The target was an RNA polymerase alpha subunit C-terminal domain-containing protein from Actinomadura litoris. The site lay across its helices and nearby loops, including the tail of the chain, and mixed hydrophobic side chains with acidic ones.

Target sequence: MATTRTLQPGDPIALLNLSPRAYNALMREGIRTIGDLAACDAFDLLDIRNFGTKSLDDVHTALIQHGLALKNGAGPA

The starting binder, a 90-residue minibinder: SPNSNMIHIVVVTIVNEEGKARTFVFRVLGEPSDETLKELIRESFRKAGKPLPSEESLDEVIEKLKANGGKSGTIKVDDNITLTLMMRER

Backbone model:
Amino acid sequence: MATTRTLQPGDPIALLNLSPRAYNALMREGIRTIGDLAACDAFDLLDIRNFGTKSLDDVHTALIQHGLALKNGAGPA
Amino acid sequence: SPNSNMIHIVVVTIVNEEGKARTFVFRVLGEPSDETLKELIRESFRKAGKPLPSEESLDEVIEKLKANGGKSGTIKVDDNITLTLMMRER
């Protein structure tokens, strides 16, 4: 069983357990930490090569599961 | 008119009660009217298999979009669904 803890802005995005496609695309763009990712909005991510709506849904779902959101996402952080 | 030739990208994200997101992307030639934005939202809910938002909810998310410089607006629909509407020119 995995222990889930509160993610910090300096934590690596590997902790989100994204699909390989989403993870590799974010890493290639230099988006390496939770803080890097949370500073992006949906348009920033959709501009990334090989990053479409399925990858975006993975990111949204993973962030929501940790009580986080993209910039201008659902509710205050 | 200058805006009639610009592509606007509209992104609709629906988060269900389990926290799972579905995102729909639309490309609109020219600046979308309020009614166009509402129809894109309705289509997104149909594709997501969710009941259509009330007219009041559609009005509310459009108002929030305008209040945020035309960039994004988020509301809760039926207490358990989150709707985010985002727009920018491309």

All structures and binding effects described here were computed, and none was measured.

At the start, the binder's first and fourth strands gathered around target F43, while its second strand hydrogen-bonded to target D57 and T61. Binder R90 formed a salt bridge with target D47.

Round 1 changed the binder from V to D at position 10 and R to K at position 88. V10 had no steady contact, and R88 lay against target F43. When these mutations were introduced, the predicted complex was far weaker. D10 and K88 both met F43, and strand 1 now touched the target through positions 10, 12, 14 and 16, losing contacts at 9, 11 and 15. Side chains alternate sides along a strand, so this suggested a rearrangement that this sequence accommodated poorly.

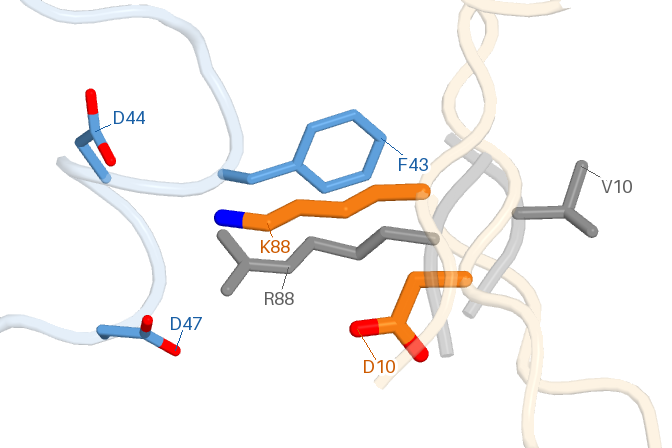
Binder V to D at position 10 and R to K at position 88 near target F43, D44 and D47, with old side chains gray, new ones orange and target residues blue. Dashes in these pictures mark polar contacts in a single prediction; some don't hold up in repeat predictions, and the text doesn't count them.

Round 2 altered strand 1: I to T at position 9, V to A at position 12 and I to L at position 14. Only I9 had a steady contact, with target F43. The trio was evaluated for its effect on binding, and the prediction was favorable, making it the current lead. T9 stayed against F43, while A12 and L14 made no steady contact, so these contacts did not explain the gain.

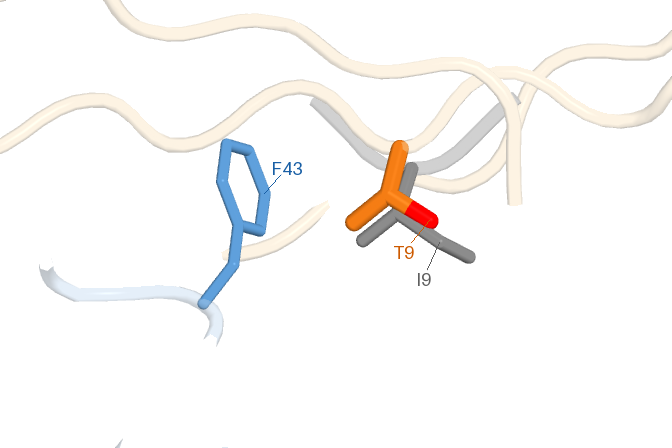
Binder I to T at position 9 beside target F43.

Round 3 tried T to Y at position 13, M to I at position 86 and R to Q at position 88. In the current lead, T13 touched target H60, M86 touched target D41 and F43, and R88 combined its F43 contact with a salt bridge to target D47. Scored against the target, the variant showed a large predicted loss in affinity. It could not be placed reliably. Neutral glutamine cannot form a salt bridge, but any of the mutations could have contributed.

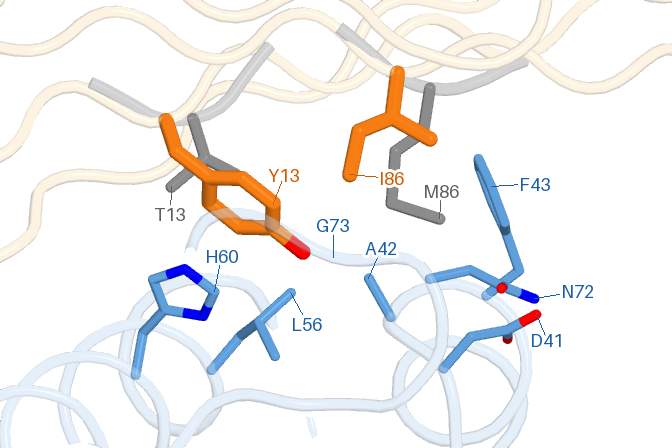
Binder T to Y at position 13 and M to I at position 86 near target D41, F43 and H60.

Round 4 paired T to D at position 82 with R to I at position 88. T82 only grazed target A74, while R88 engaged target F43 and D47. My read of the prediction was a probable large loss in affinity. No dependable binding arrangement emerged. Removing a positive charge and adding a negative one plausibly suited this acidic site badly.

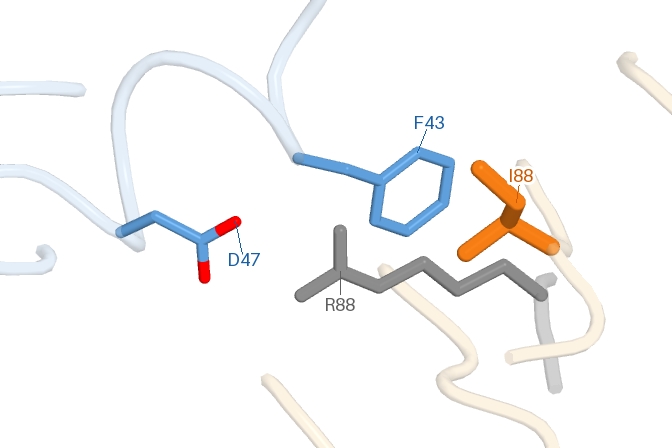
Binder R to I at position 88 near target F43 and D47.

Round 5 made A to Y at position 21 and R to V at position 88, again replacing the arginine beside target F43 and D47. A21 sat against target H60 and hydrogen-bonded through its backbone to target T61. With these mutations, the binder was expected to bind far less tightly. Its position was uncertain, but tyrosine may have crowded a close approach, and valine lacked arginine's reach and charge.

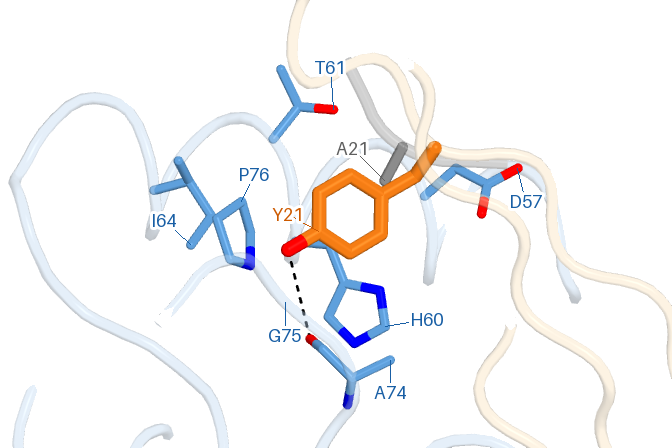
Binder A to Y at position 21 near target D57, H60, T61 and I64.

Round 6 combined S to A at position 72, M to I at position 86 and R to M at position 88. Binder S72 brushed target N72, M86 met target D41 and F43, and R88 met F43 and D47. The variant's predicted affinity was far lower than the current lead's. Binder A72 still brushed N72, and I86 and M88 both kept F43, but the D41 contact and D47 salt bridge disappeared. Hydrophobic contact alone apparently could not replace them.

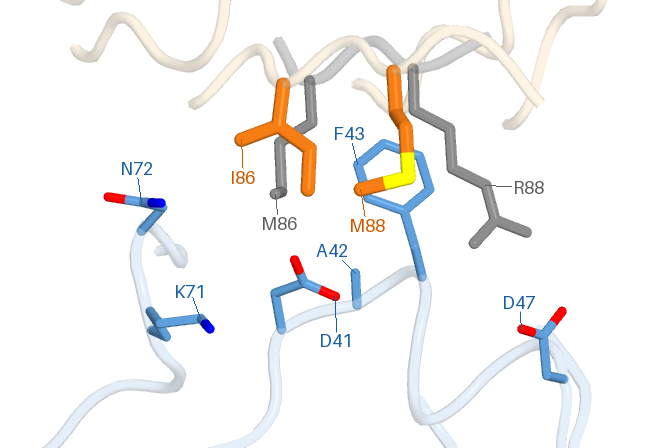
Binder M to I at position 86 and R to M at position 88 near target D41, F43 and D47.

Round 7 brought T to N at position 23, T to W at position 74 and T to L at position 84. T23 touched target T53 and L56 and hydrogen-bonded to target D57. Binder T74 grazed target A74, and T84 grazed target N72 and A74. Once these were introduced, the modelled complex was weaker. N23 lost T53 but added a hydrogen bond to target H60, W74 lay along the target's tail and hydrogen-bonded to its backbone, and L84 had no steady partner. The new contacts evidently did not offset the costs, which may have included binder M86 leaving target D41.

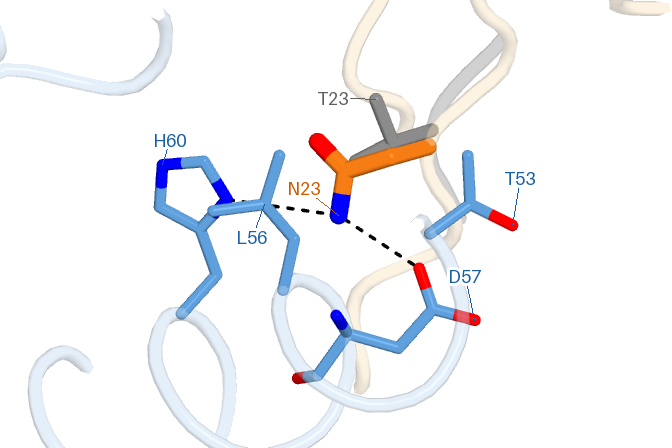
Binder T to N at position 23 among target T53, L56, D57 and H60.

Round 8 tested T to I at position 13 and G to P at position 19. T13 touched target H60, and G19, in a loop, skimmed target T61 and I64. The pair was evaluated for binding, and the computed call was neutral, so the current lead stayed. I13 kept H60, and P19 settled against target I64 and Q65. Both seemed to fit without adding a net benefit.

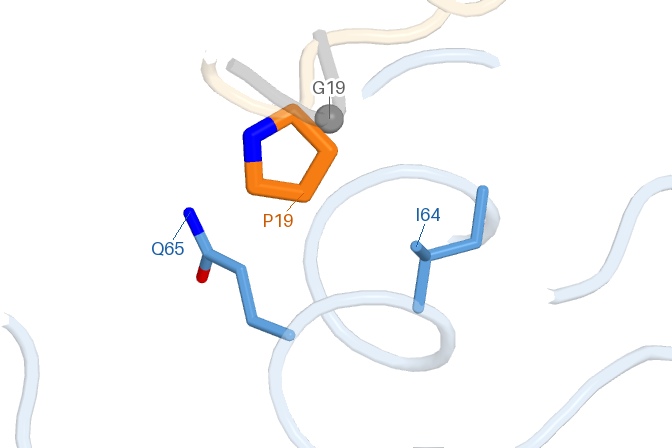
Binder G to P at position 19 beside target I64 and Q65.

Round 9 made T to L at position 13, which touched target H60, and R to Y at position 22, which brushed target D57. Scored against the target, this variant showed a predicted loss in affinity. L13 and Y22 kept those same contacts, while binder M86 lost target D41. Giving up a positive charge near D57 was one possible cost.

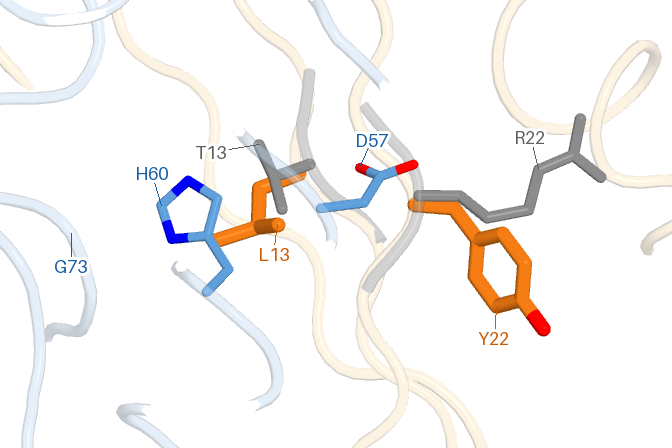
Binder T to L at position 13 and R to Y at position 22 near target D57 and H60.

Round 10 joined V to T at position 15 with S to I at position 72. V15 rested against target I64, and binder S72 brushed target N72. The prediction read as a probable large drop in affinity. T15 now only grazed I64, whereas binder I72 made fuller contact with N72. A hydroxyl beside a hydrophobic residue, or a hydrophobic group beside an amide, may have been a poor match.

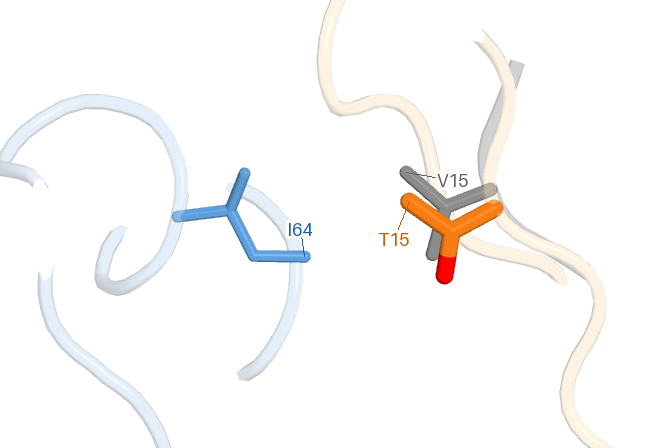
Binder V to T at position 15 beside target I64.

Round 11 tried V to M at position 11, T to I at position 84 and R to Y at position 88. V11 and R88 touched target F43, R88 also paired with target D47, and T84 skimmed target N72 and A74. With these changes, the binder was expected to bind much less tightly. No trustworthy complex was obtained. Crowding around F43 and the missing charge were both plausible causes.

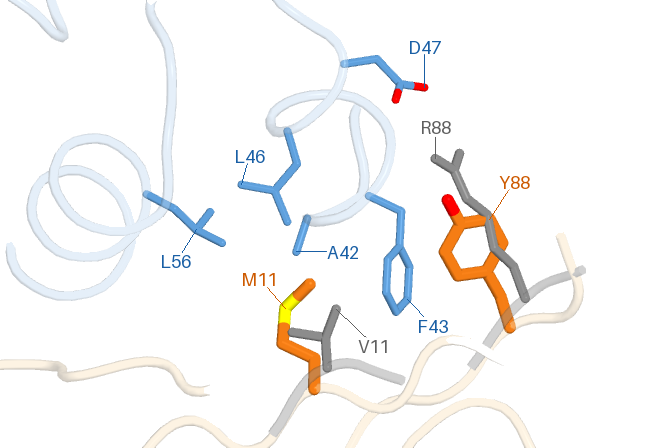
Binder V to M at position 11 and R to Y at position 88 near target F43, L46 and D47.

Round 12 made G to A at position 19 and M to Y at position 86. G19 skimmed target T61 and I64, and M86 met target D41 and F43. Against the current lead, predicted affinity was far lower. A19 touched I64, Y86 lay against target A42, F43 and G73, and binder T23 lost target L56. The rigid ring may have displaced the sheet where flexible methionine had fitted.

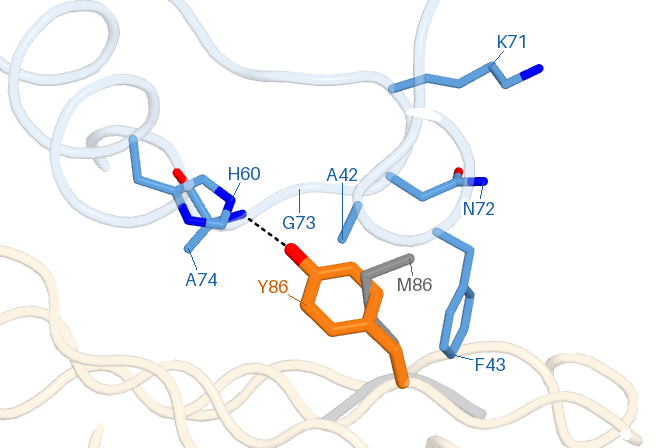
Binder M to Y at position 86 near target A42, F43 and G73.

Round 13 combined T to S at position 13, beside target H60, with R to P at position 22, which brushed target D57. When the pair was introduced, the predicted complex was far weaker, and the binder's placement was unreliable. Proline lacks a backbone NH and may have distorted strand 2 between A21 and T23, whose backbones bonded to the target.

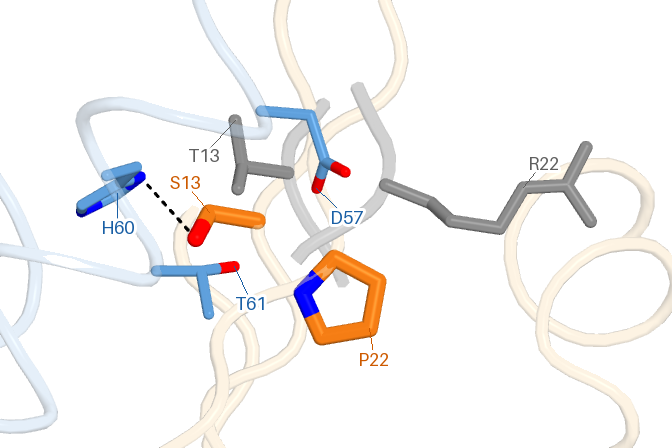
Binder T to S at position 13 and R to P at position 22 near target D57, H60 and T61.

Round 14 tested G to I at position 19 and T to W at position 84. G19 lightly touched target T61 and I64, as T84 did target N72 and A74. Evaluated for binding, the pair drew a strongly unfavorable prediction. I19 met I64, and W84 reached target H60, I64, G73 and A74. The added contact did not explain the loss, though such bulk may have strained the fit.

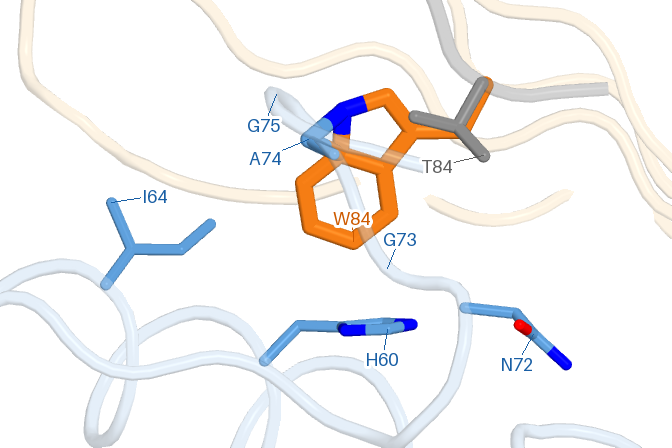
Binder T to W at position 84 among target H60, I64, G73 and A74.

Round 15 repeated V to D at position 10 and R to K at position 88, now alongside T9, A12 and L14. V10 had no steady partner, and R88 engaged target F43 and D47. Scored against the target, the variant showed a predicted gain in affinity and became the current lead. The binder shifted, and K88 kept F43 while forming salt bridges with target D41 and D44. Binder D10 and A12 met F43, L14 met target H60 and N16 met target I64, as positions 9, 11 and 13 lost contact. The same pair had fared badly in round 1, so the round 2 mutations mattered, perhaps because A12 and L14 suited the rearranged strand.

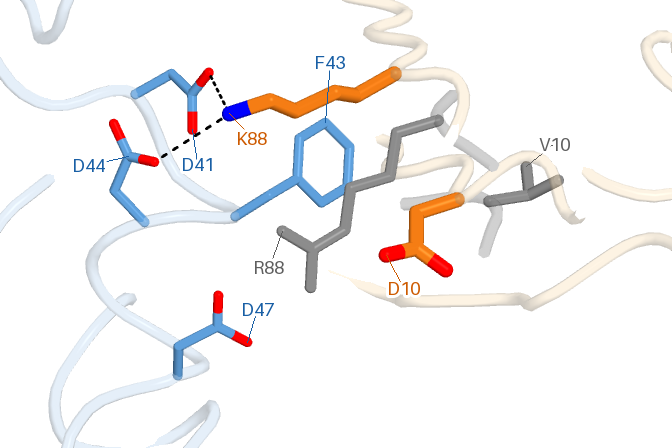
Binder V to D at position 10 and R to K at position 88 near target D41, F43, D44 and D47.

Round 16 made V to I at position 15 and K to R at position 64, the latter in the binder's third helix. Neither old residue had a steady target contact. I read the prediction as a probable gain in affinity, and this variant became the current lead. I15 stayed out of contact, but R64 hydrogen-bonded to the backbone of target A77, and binder T74 gained target P76. Arginine's long, hydrogen-bond-donating side chain may have steadied the tail, although it was not tested alone.

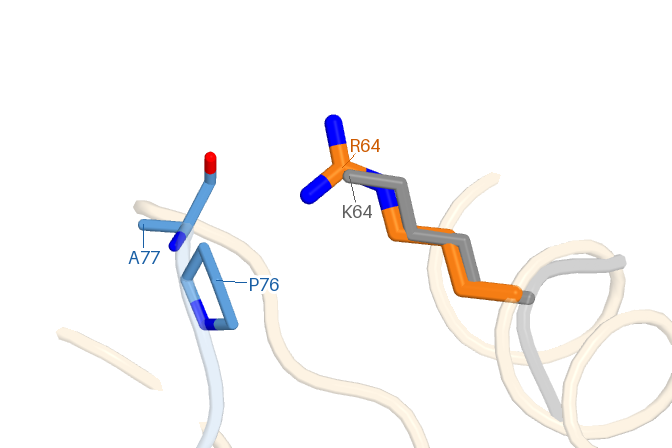
Binder K to R at position 64 near target P76 and A77.

Round 17 tried T to V at position 13, R to Q at position 22 and D to S at position 78. R22 brushed target D57, and the others had no steady contact. With these mutations, the binder was expected to bind far less tightly. It could not be positioned with confidence. Another loss of charge at position 22 was suggestive, but an effect on the binder's fold was also possible.

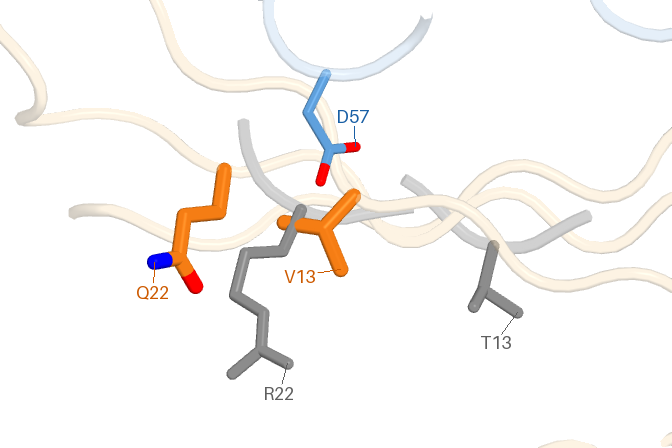
Binder T to V at position 13 and R to Q at position 22 near target D57, with the variant laid onto the earlier design's pose.

Round 18 paired R to T at position 64 with K to E at position 76. R64 bonded to the backbone of target A77, which K76 grazed. Predicted affinity was far lower than the current lead's. Neither new residue held a target contact, and strand 1 reverted to using positions 9, 11 and 13. Threonine was probably too short to reach the tail, and glutamate may have been repelled by the target's terminal carboxylate.

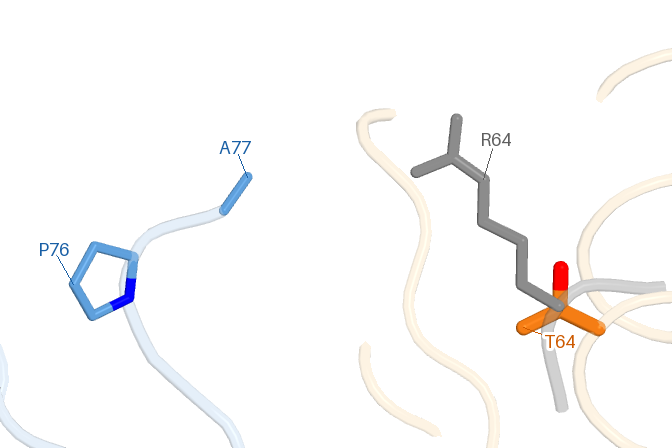
Binder R to T at position 64 near target P76 and A77.

Round 19 made R to Y at position 22, which brushed target D57, and R to S at position 64, which bonded to target A77. When both were introduced, the modelled complex was far weaker. Y22 still brushed D57, but S64 made no steady contact. Binder T74 also lost target G75, and binder T23 no longer lay against target H60. A looser hold on the tail was a likely contributor, though the change at position 22 could have shared the blame.

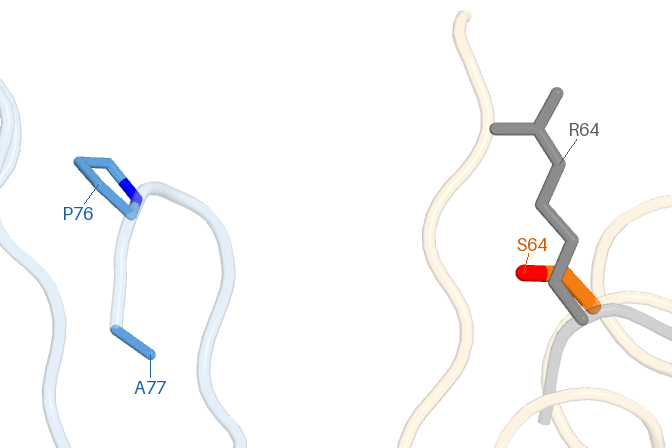
Binder R to S at position 64 near target P76 and A77.

The best design was the round 16 variant, which carried the mutations from rounds 2, 15 and 16. Its interface was modelled with confidence, and it was predicted to bind far better than the start.

Final sequence: SPNSNMIHTDVATLINEEGKARTFVFRVLGEPSDETLKELIRESFRKAGKPLPSEESLDEVIERLKANGGKSGTIKVDDNITLTLMMKER

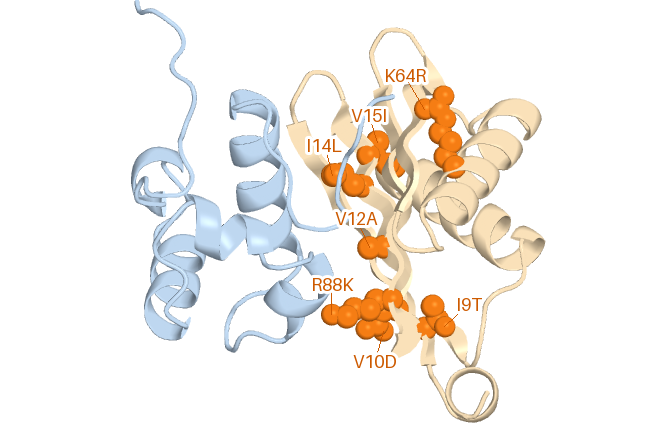
The final complex, with the target pale blue, the binder pale orange and side chains that differ from the start as orange spheres.

Against this target, the predictions favored surrounding F43 with binder D10, A12, flexible M86 and K88, with positive side chains at 88 and 90 pairing with target D41, D44 and D47. Along the target's next helix, they favored binder L14 against H60, N16 against I64, and small A21 and T23 hydrogen-bonding to T61, D57 and H60. Binder V25 supplied a hydrophobic partner for target L46. The target's tail was held by backbone hydrogen bonds from binder S72, T74 and long, basic R64.

The predictions disfavored variants with a neutral residue at 88, a replacement for arginine at 22, a short side chain at 64, or a large ring at 21, 84 or 86. Each of those warnings came from combined mutations, so none isolated a single cause. The pairing of D10 and K88 was favored only once T9, A12 and L14 were in place.